# Substitutions in an antibody Fv directed at a DUF4136 protein

The starting design was an antibody Fv modelled against a DUF4136 domain-containing protein from Sphingomonadales, where it sat across a surface of helices and loops. All structures and binding effects described here came from computation rather than measurement.

Target: MLSKTRQIALAATGAIILVTTGCATTSTPYQPLSAGSRVSGGYSDIRIDETHYRVSFAGNRLASRERVESYLLFRAAELTLLKGYDYFIIQDREVEHQIERQVRRDPLYDPWHSPYHTYWRPYWRYYRNGRGWYHWYPYYGDPFWADRYNIRTIERFEASADIMLGKGERPNGNLRSFDAREVRDRLAQQIEYPTN

Starting design: VH: QVQLVQSGAEVKKPGASVKVSCKAFGYNFFRYSIHWVRQAPGQGLEWVGWIHILEDIQRYAQKFQGRVTMTRDTSISTAYMELSRLRSDDTAVYYCARVLGVDYGHLDSWGQGTMVTVSS VL: DIQMTQSPSSVSASVGDRVTIACQASQYISNYLNWYQQRPGKAPQLLIYKASNLHSGVPSRFSGSGSGTDFTLTINSLQPEDFATYYCQQDYSAFLTFGGGTKLEIK

A model of the two together, with the target as the first chain:
Amino acid sequence: MLSKTRQIALAATGAIILVTTGCATTSTPYQPLSAGSRVSGGYSDIRIDETHYRVSFAGNRLASRERVESYLLFRAAELTLLKGYDYFIIQDREVEHQIERQVRRDPLYDPWHSPYHTYWRPYWRYYRNGRGWYHWYPYYGDPFWADRYNIRTIERFEASADIMLGKGERPNGNLRSFDAREVRDRLAQQIEYPTN
Amino acid sequence: QVQLVQSGAEVKKPGASVKVSCKAFGYNFFRYSIHWVRQAPGQGLEWVGWIHILEDIQRYAQKFQGRVTMTRDTSISTAYMELSRLRSDDTAVYYCARVLGVDYGHLDSWGQGTMVTVSS
Amino acid sequence: DIQMTQSPSSVSASVGDRVTIACQASQYISNYLNWYQQRPGKAPQLLIYKASNLHSGVPSRFSGSGSGTDFTLTINSLQPEDFATYYCQQDYSAFLTFGGGTKLEIK
């Protein structure tokens, strides 16, 4: 007969649990995504296979676009080095190609360009209070997030990228490849870590 | 002022274990990794391993794999190195040192060292 | 593992001399090479990181150079406090390795 001691197991089914409020006072620092963090948000990574990872960074609404993009890029570099590899390649997703063909460009809306690297174009989604997650494609001129919603109703947003890890020198002819040490070194001064 | 303060000297018999502590002062403990480096009497520096403070991930030199455990307690800004199944050739000064960033790098601040003596 | 070879293993010099210490890596490490000073009975201290950058508080008489596999620490106009053991160390790999050390002795 099993013990009467009850153990409440929190079964994480791969969903990232984000606890955010409209009262956040600090932009999300570079921290692991975990329940119970004082400031909501952070990075997570899912191993798809030995050399293929999906990295994500969730920012609260105080986190700038630039922070989320750069912290995700820094996480990609850090993960690459932690796994014993030297470079990473951001994968081009078939879903993004299909969206690019279907997204009608609004003439009043300019597509985003990455301020840190031309080919660092992660996949974005945002959370609307009371509605859930919505995908959007800012690098392809997707107007729906700007036209349909007051920006104040966006509680948080997340960027993600699929990366392939490689050893040795990055392939120079591949513009989607990144030397992990160069990325880490360039971004290191910008990283804000959590405090106790 | 940045400071790493280590626990005091230890004398152990062969086969025992030792746990050395390293308490950090004057900086954000999450911003730096902690490395452990030892030096046998009259010998050079030998890297033992490191711990990623933010993620609690460890890497150990091959020579120590299976005998060393590195941990940390972020609530008191303290890192630990435990070395088991001690041998006489484990006699050394054990240093902790920090690295800027959450990975490996250059060791910009060092503890004072902890002498561990293994003798029968 | 990346092996680091220092030369010479010891050198005798006088106050005011210029001393050069070499460090060679067994494979390409770009500029991920650091230099440390260890005085007798003391913990090592960082002098130079990333081949040529002086750590905060290090006197300008210390300089570093090199890239790839061959690196040099130079001390211009030796002072009494410079008589110590010097170590190179690579951080190109997550598995750090040190050179064997160079003992700088007063002549």

Binder residues carry the prefix H: (heavy chain) or L: (light chain) and are numbered sequentially along each chain; unprefixed residues belong to the target. CDR-H1 followed the target's C-terminal loop, while CDR-H2 reached from that loop to the helix bearing Arg75, Glu78 and Leu82. CDR-H3 spanned this helix and a second one, where the light chain met Arg181 and Asp185. This design served as the initial lead.

## 1. H:R31V

H:Arg31 hydrogen-bonded to the Ile191 backbone and rested against Tyr193. Carrying H:R31V, the binder was predicted to attach far less firmly. No reliable pose emerged, but valine's short, nonpolar side chain presumably could not replace arginine's hold on the loop.

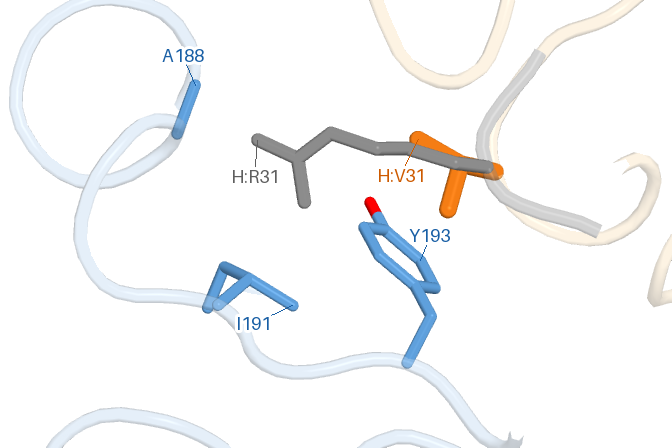
H:R31V near Ile191 and Tyr193, with the old side chain gray, the new one orange and target residues blue. Throughout, dashed lines are the polar contacts of just the one model drawn; the text goes by what most predictions agree on, which may be fewer bonds.

## 2. H:L54S

H:Leu54 in CDR-H2 nestled among Tyr30, Pro32, Tyr193 and Pro194. Introduced into the lead, H:L54S was a large setback for predicted binding. The complex could not be placed with confidence; serine was probably too small and polar for this cluster of rings.

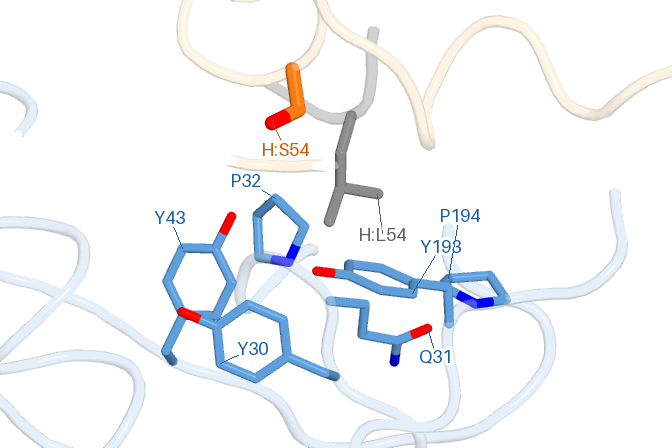
H:L54S amid Tyr30, Pro32, Tyr193 and Pro194.

## 3. H:N28L and L:Y32W

H:Asn28 hydrogen-bonded to the Pro194 backbone, while L:Tyr32 lay against Arg181 and hydrogen-bonded to Asp185. When H:N28L and L:Y32W were made together, computed binding went down sharply. The pose was uncertain. Both substitutions removed a hydrogen-bonding group used at the interface, so either could have been responsible.

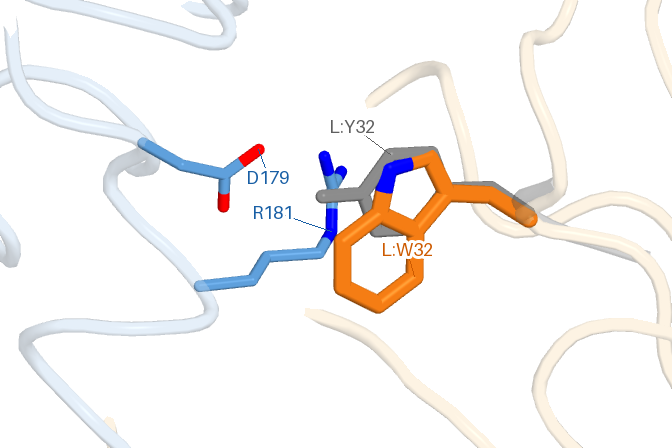
L:Y32W near Asp179 and Arg181, with the old binder overlaid on the new pose.

## 4. H:N28Y

H:N28Y exchanged the small amide bonded to Pro194 for an aromatic ring. The resulting binder was expected to hold the target much less firmly. It had no dependable pose, although the outcome suggested that tyrosine could not reproduce asparagine's close approach to the backbone.

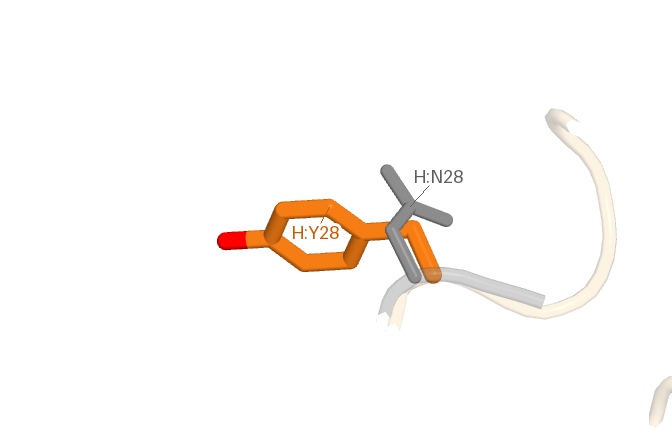
H:N28Y, with the old binder overlaid on the new pose and no target residue near enough to draw.

## 5. H:L54Y and L:Y92L

H:L54Y enlarged the leucine in the tyrosine and proline cluster, and L:Y92L replaced a residue that leaned on Arg181 and bonded to it through its own backbone. The pair was a severe setback for modelled binding. No convincing pose remained. Crowding at H:54 or loss of the ring at L:92 might have explained it.

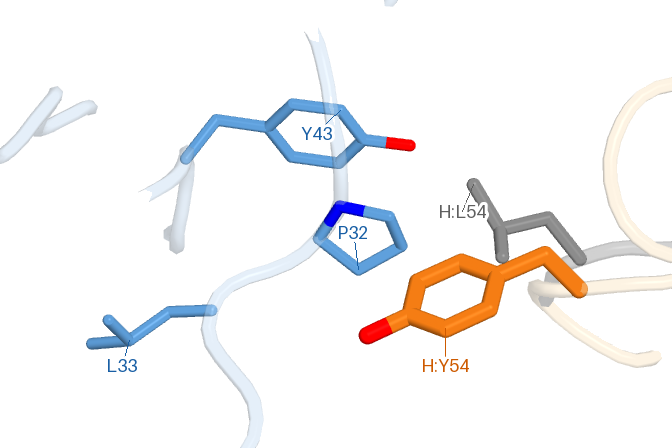
H:L54Y near Pro32, Leu33 and Tyr43, with the old binder overlaid on the new pose.

## 6. H:R31V and H:G101M

H:Arg31 engaged Ile191 and Tyr193, whereas H:Gly101 in CDR-H3 only grazed Tyr193. With H:R31V and H:G101M, predicted binding fell steeply. The new contacts were unresolved. Since H:R31V alone had sufficed for such a loss, methionine evidently offered no rescue, but its own effect remained unknown.

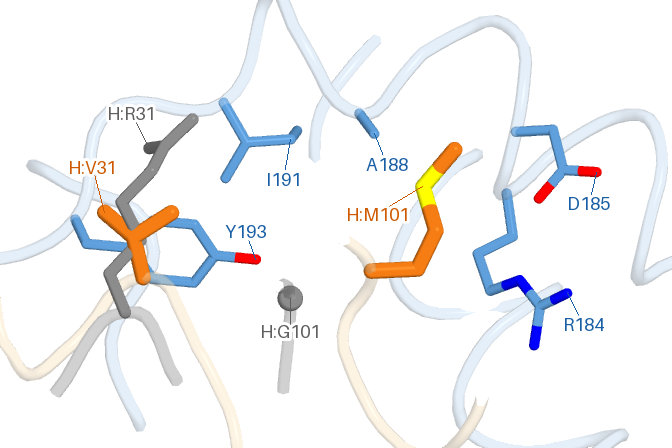
H:R31V and H:G101M near Arg184, Ala188, Ile191 and Tyr193.

## 7. H:N28L and H:L54Y

This step combined H:N28L, removing the amide bonded to Pro194, with H:L54Y in the neighbouring hydrophobic cluster. Carrying both, the binder was computed to attach far more weakly. Its placement was unreliable. Both original residues touched Pro194, so the grip on that loop may have suffered, though neither substitution was isolated.

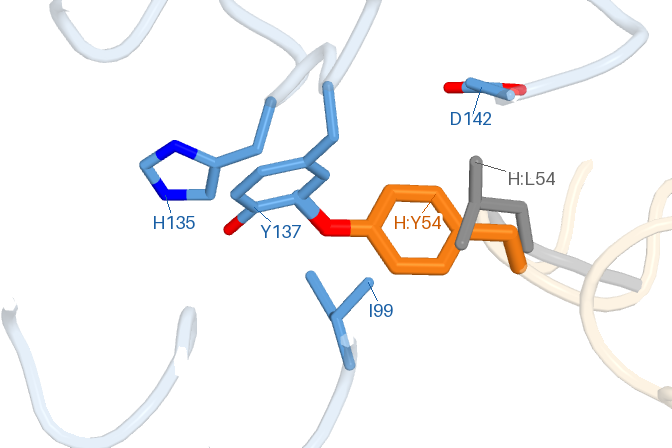
H:L54Y near Ile99, His135, Tyr137 and Asp142, with the old binder overlaid on the new pose.

## 8. H:H52P and L:Y92T

H:His52 hydrogen-bonded to Glu78 and touched Leu82; L:Tyr92 held Arg181 through ring and backbone. Together, H:H52P and L:Y92T were a setback for predicted binding. Proline made no lasting contact, and threonine kept only the backbone bond. H:Val102 gained contact with Leu82, but H:Arg31 lost its bond to Ile191, H:Leu54 left Tyr30 and H:Tyr104 left Leu81. One or both substitutions apparently loosened the wider interface.

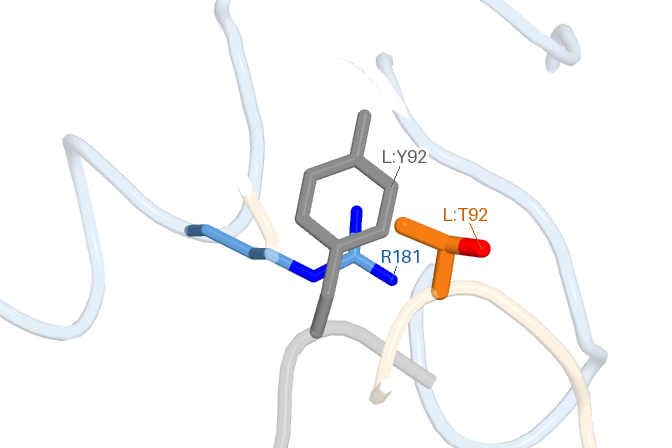
L:Y92T beside Arg181.

## 9. H:Y104L

H:Tyr104 in CDR-H3 rested on Leu81. When H:Y104L was made, computed binding stayed roughly level, and the starting design remained the current lead. Leucine settled against Arg184 instead, perhaps trading one packing contact for another of similar worth.

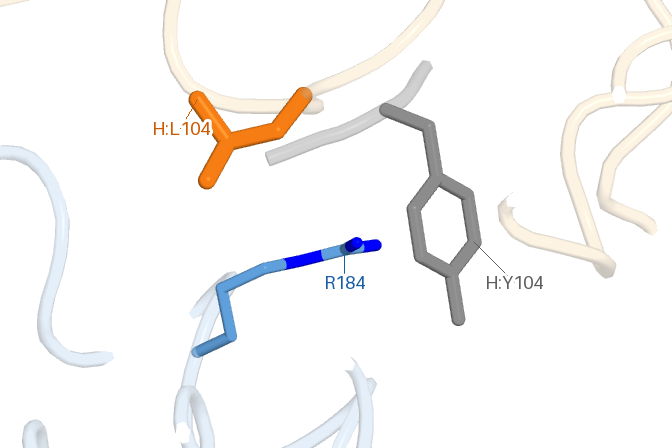
H:Y104L beside Arg184, with the old binder overlaid on the new pose.

## 10. H:D103A

H:Asp103 in CDR-H3 formed a salt bridge with Arg184. Carrying H:D103A, the binder was predicted to attach far more firmly, and it became the current lead. Alanine merely brushed Leu82, but the adjacent H:Val102 gained packing against Phe74 and Arg184. Stripping water from a carboxylate is costly, and the salt bridge may not have repaid that cost; a small, neutral residue may also have let the loop settle closer.

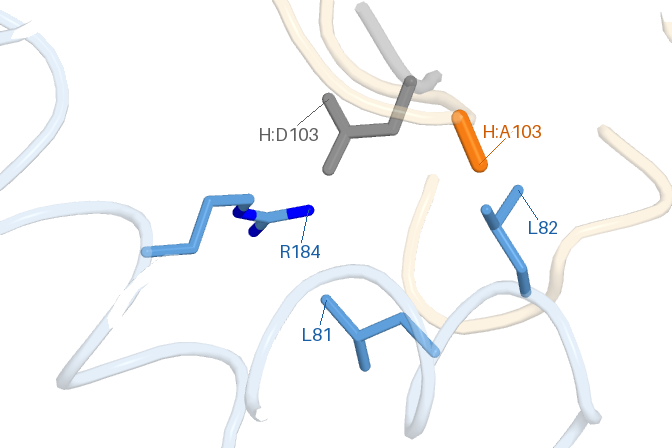
H:D103A near Leu81, Leu82 and Arg184.

## 11. H:R31H

In the new lead, H:Arg31 bonded to the backbones of Ala188 and Ile191 and lay against Tyr193. H:R31H was a major setback for modelled binding and was not retained. Histidine preserved the Tyr193 contact without the hydrogen bonds. Together with the valine result, this suggested that arginine's long reach to the backbone mattered beyond packing alone.

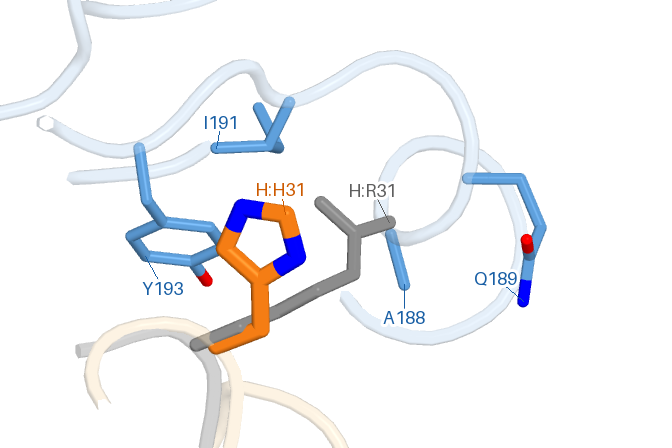
H:R31H near Ala188, Ile191 and Tyr193.

## 12. L:S30R and L:A94Q

Neither L:Ser30 in CDR-L1 nor L:Ala94 in CDR-L3 touched the target consistently. With L:S30R and L:A94Q, predicted binding went up, and both joined H:D103A in the current lead. L:Arg30 formed a salt bridge with Asp179, despite the nearby positive charge of Arg181, and L:Gln94 hydrogen-bonded to the Leu82 backbone. H:Val102 lost its Phe74 contact. The longer polar side chains probably helped by extending the interface, although their contributions could not be separated.

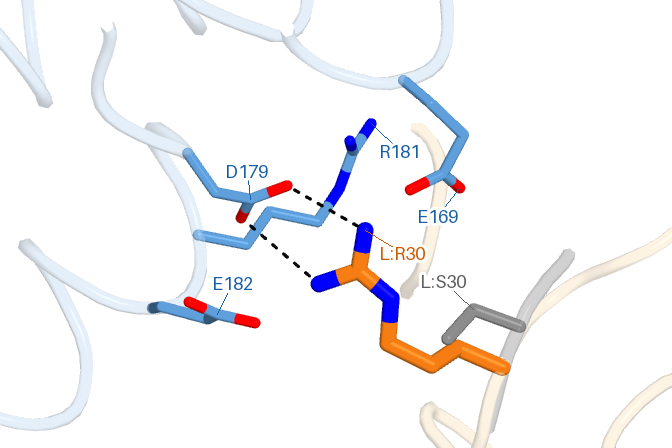
L:S30R near Glu169, Asp179, Arg181 and Glu182.

## 13. H:E55D

H:Glu55 in CDR-H2 touched and hydrogen-bonded to Tyr43 and paired with Arg75, while lying near the like-charged Glu78. Carrying H:E55D, the binder was expected to attach with about equal firmness, so the lead stood. Aspartate kept all these interactions, and H:Leu54 gained contact with Tyr43. The carboxylate seemed to serve at either length.

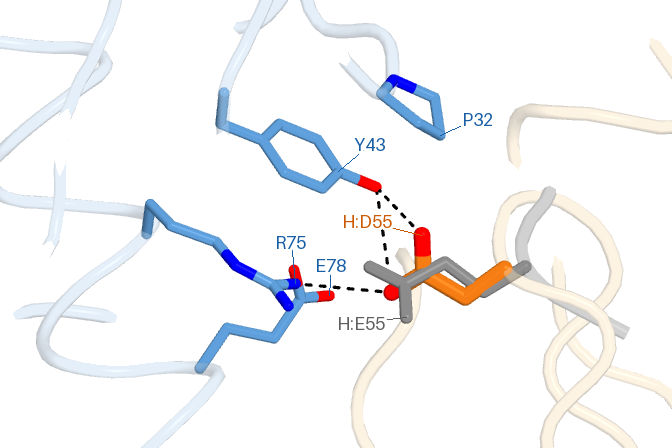
H:E55D near Tyr43, Arg75 and Glu78.

## 14. H:F30L

H:Phe30 in CDR-H1 lay over Pro194 and Thr195 in the current lead. H:F30L was essentially neutral for computed binding and was not carried forward. Leucine retained only Pro194, while H:Arg31 lost its Ile191 bond and H:Leu54 its Tyr30 contact. The contacts did not explain why these losses were tolerated.

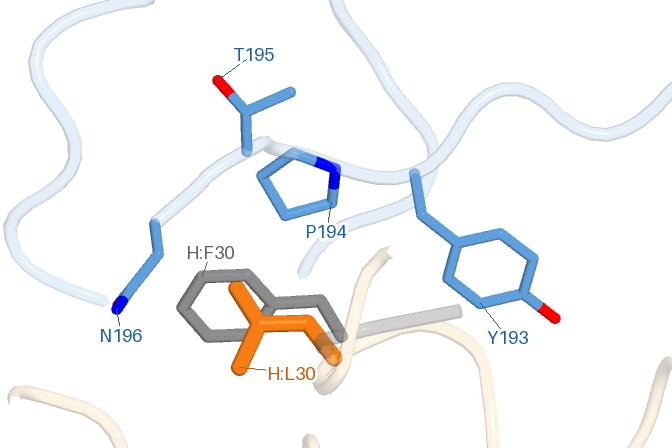
H:F30L beside Tyr193, Pro194, Thr195 and Asn196.

## 15. H:G101A and H:V102T

H:Gly101 skimmed Tyr193, and H:Val102 pressed against Glu78. When H:G101A and H:V102T were made, predicted binding stayed about the same, leaving the lead unchanged. Alanine packed against Tyr193, and threonine against Phe74 instead of Glu78. These modest changes may each have been neutral or may have offset one another.

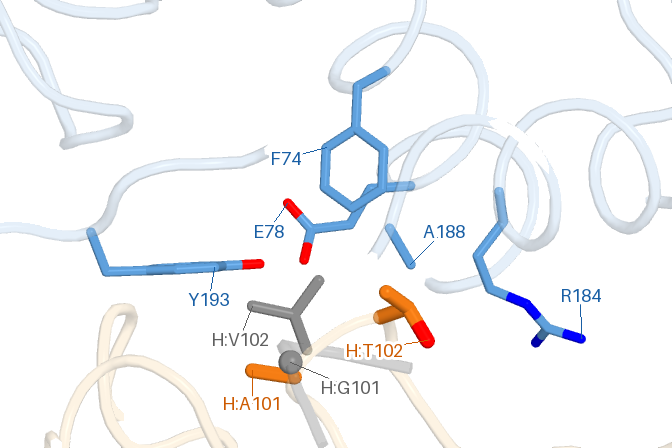
H:G101A and H:V102T near Phe74, Glu78, Arg184 and Tyr193.

## The final design and the target's preferences

The best design carried H:D103A, L:S30R and L:A94Q. It had a confidently modelled interface and was predicted to bind far better than the starting design.

Final design: VH: QVQLVQSGAEVKKPGASVKVSCKAFGYNFFRYSIHWVRQAPGQGLEWVGWIHILEDIQRYAQKFQGRVTMTRDTSISTAYMELSRLRSDDTAVYYCARVLGVAYGHLDSWGQGTMVTVSS VL: DIQMTQSPSSVSASVGDRVTIACQASQYIRNYLNWYQQRPGKAPQLLIYKASNLHSGVPSRFSGSGSGTDFTLTINSLQPEDFATYYCQQDYSQFLTFGGGTKLEIK

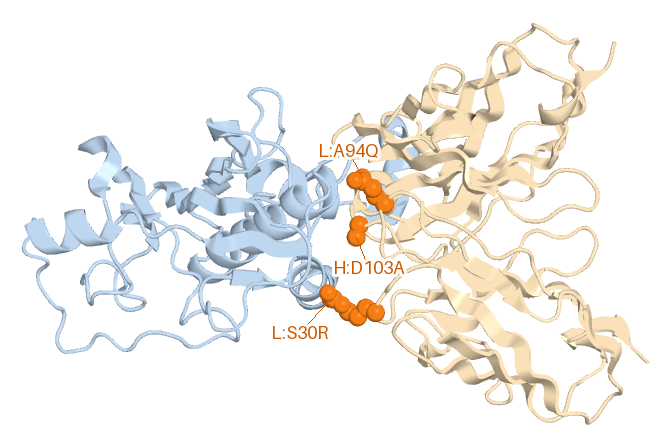
The final complex, with the target pale blue, the binder pale orange and the substituted side chains as orange spheres.

The predictions favored preserving the hold on the target's C-terminal loop: a small amide at H:28, arginine's long hydrogen-bond donor at H:31, and hydrophobic leucine at H:54. Against the helices, they favored small, neutral alanine over aspartate at H:103, even at the price of a salt bridge. They also favored the long polar pair of L:Arg30 and L:Gln94, reaching Asp179 and the Leu82 backbone.

Either acid was tolerated at H:55, as were leucine at H:30 or H:104 and the alanine and threonine pair at H:101 and H:102. The predictions argued against tyrosine at H:28, valine or histidine at H:31, and serine at H:54. H:His52, L:Tyr32 and L:Tyr92 were changed only within unfavorable pairs, so keeping them was the cautious choice, though their individual importance remained unresolved.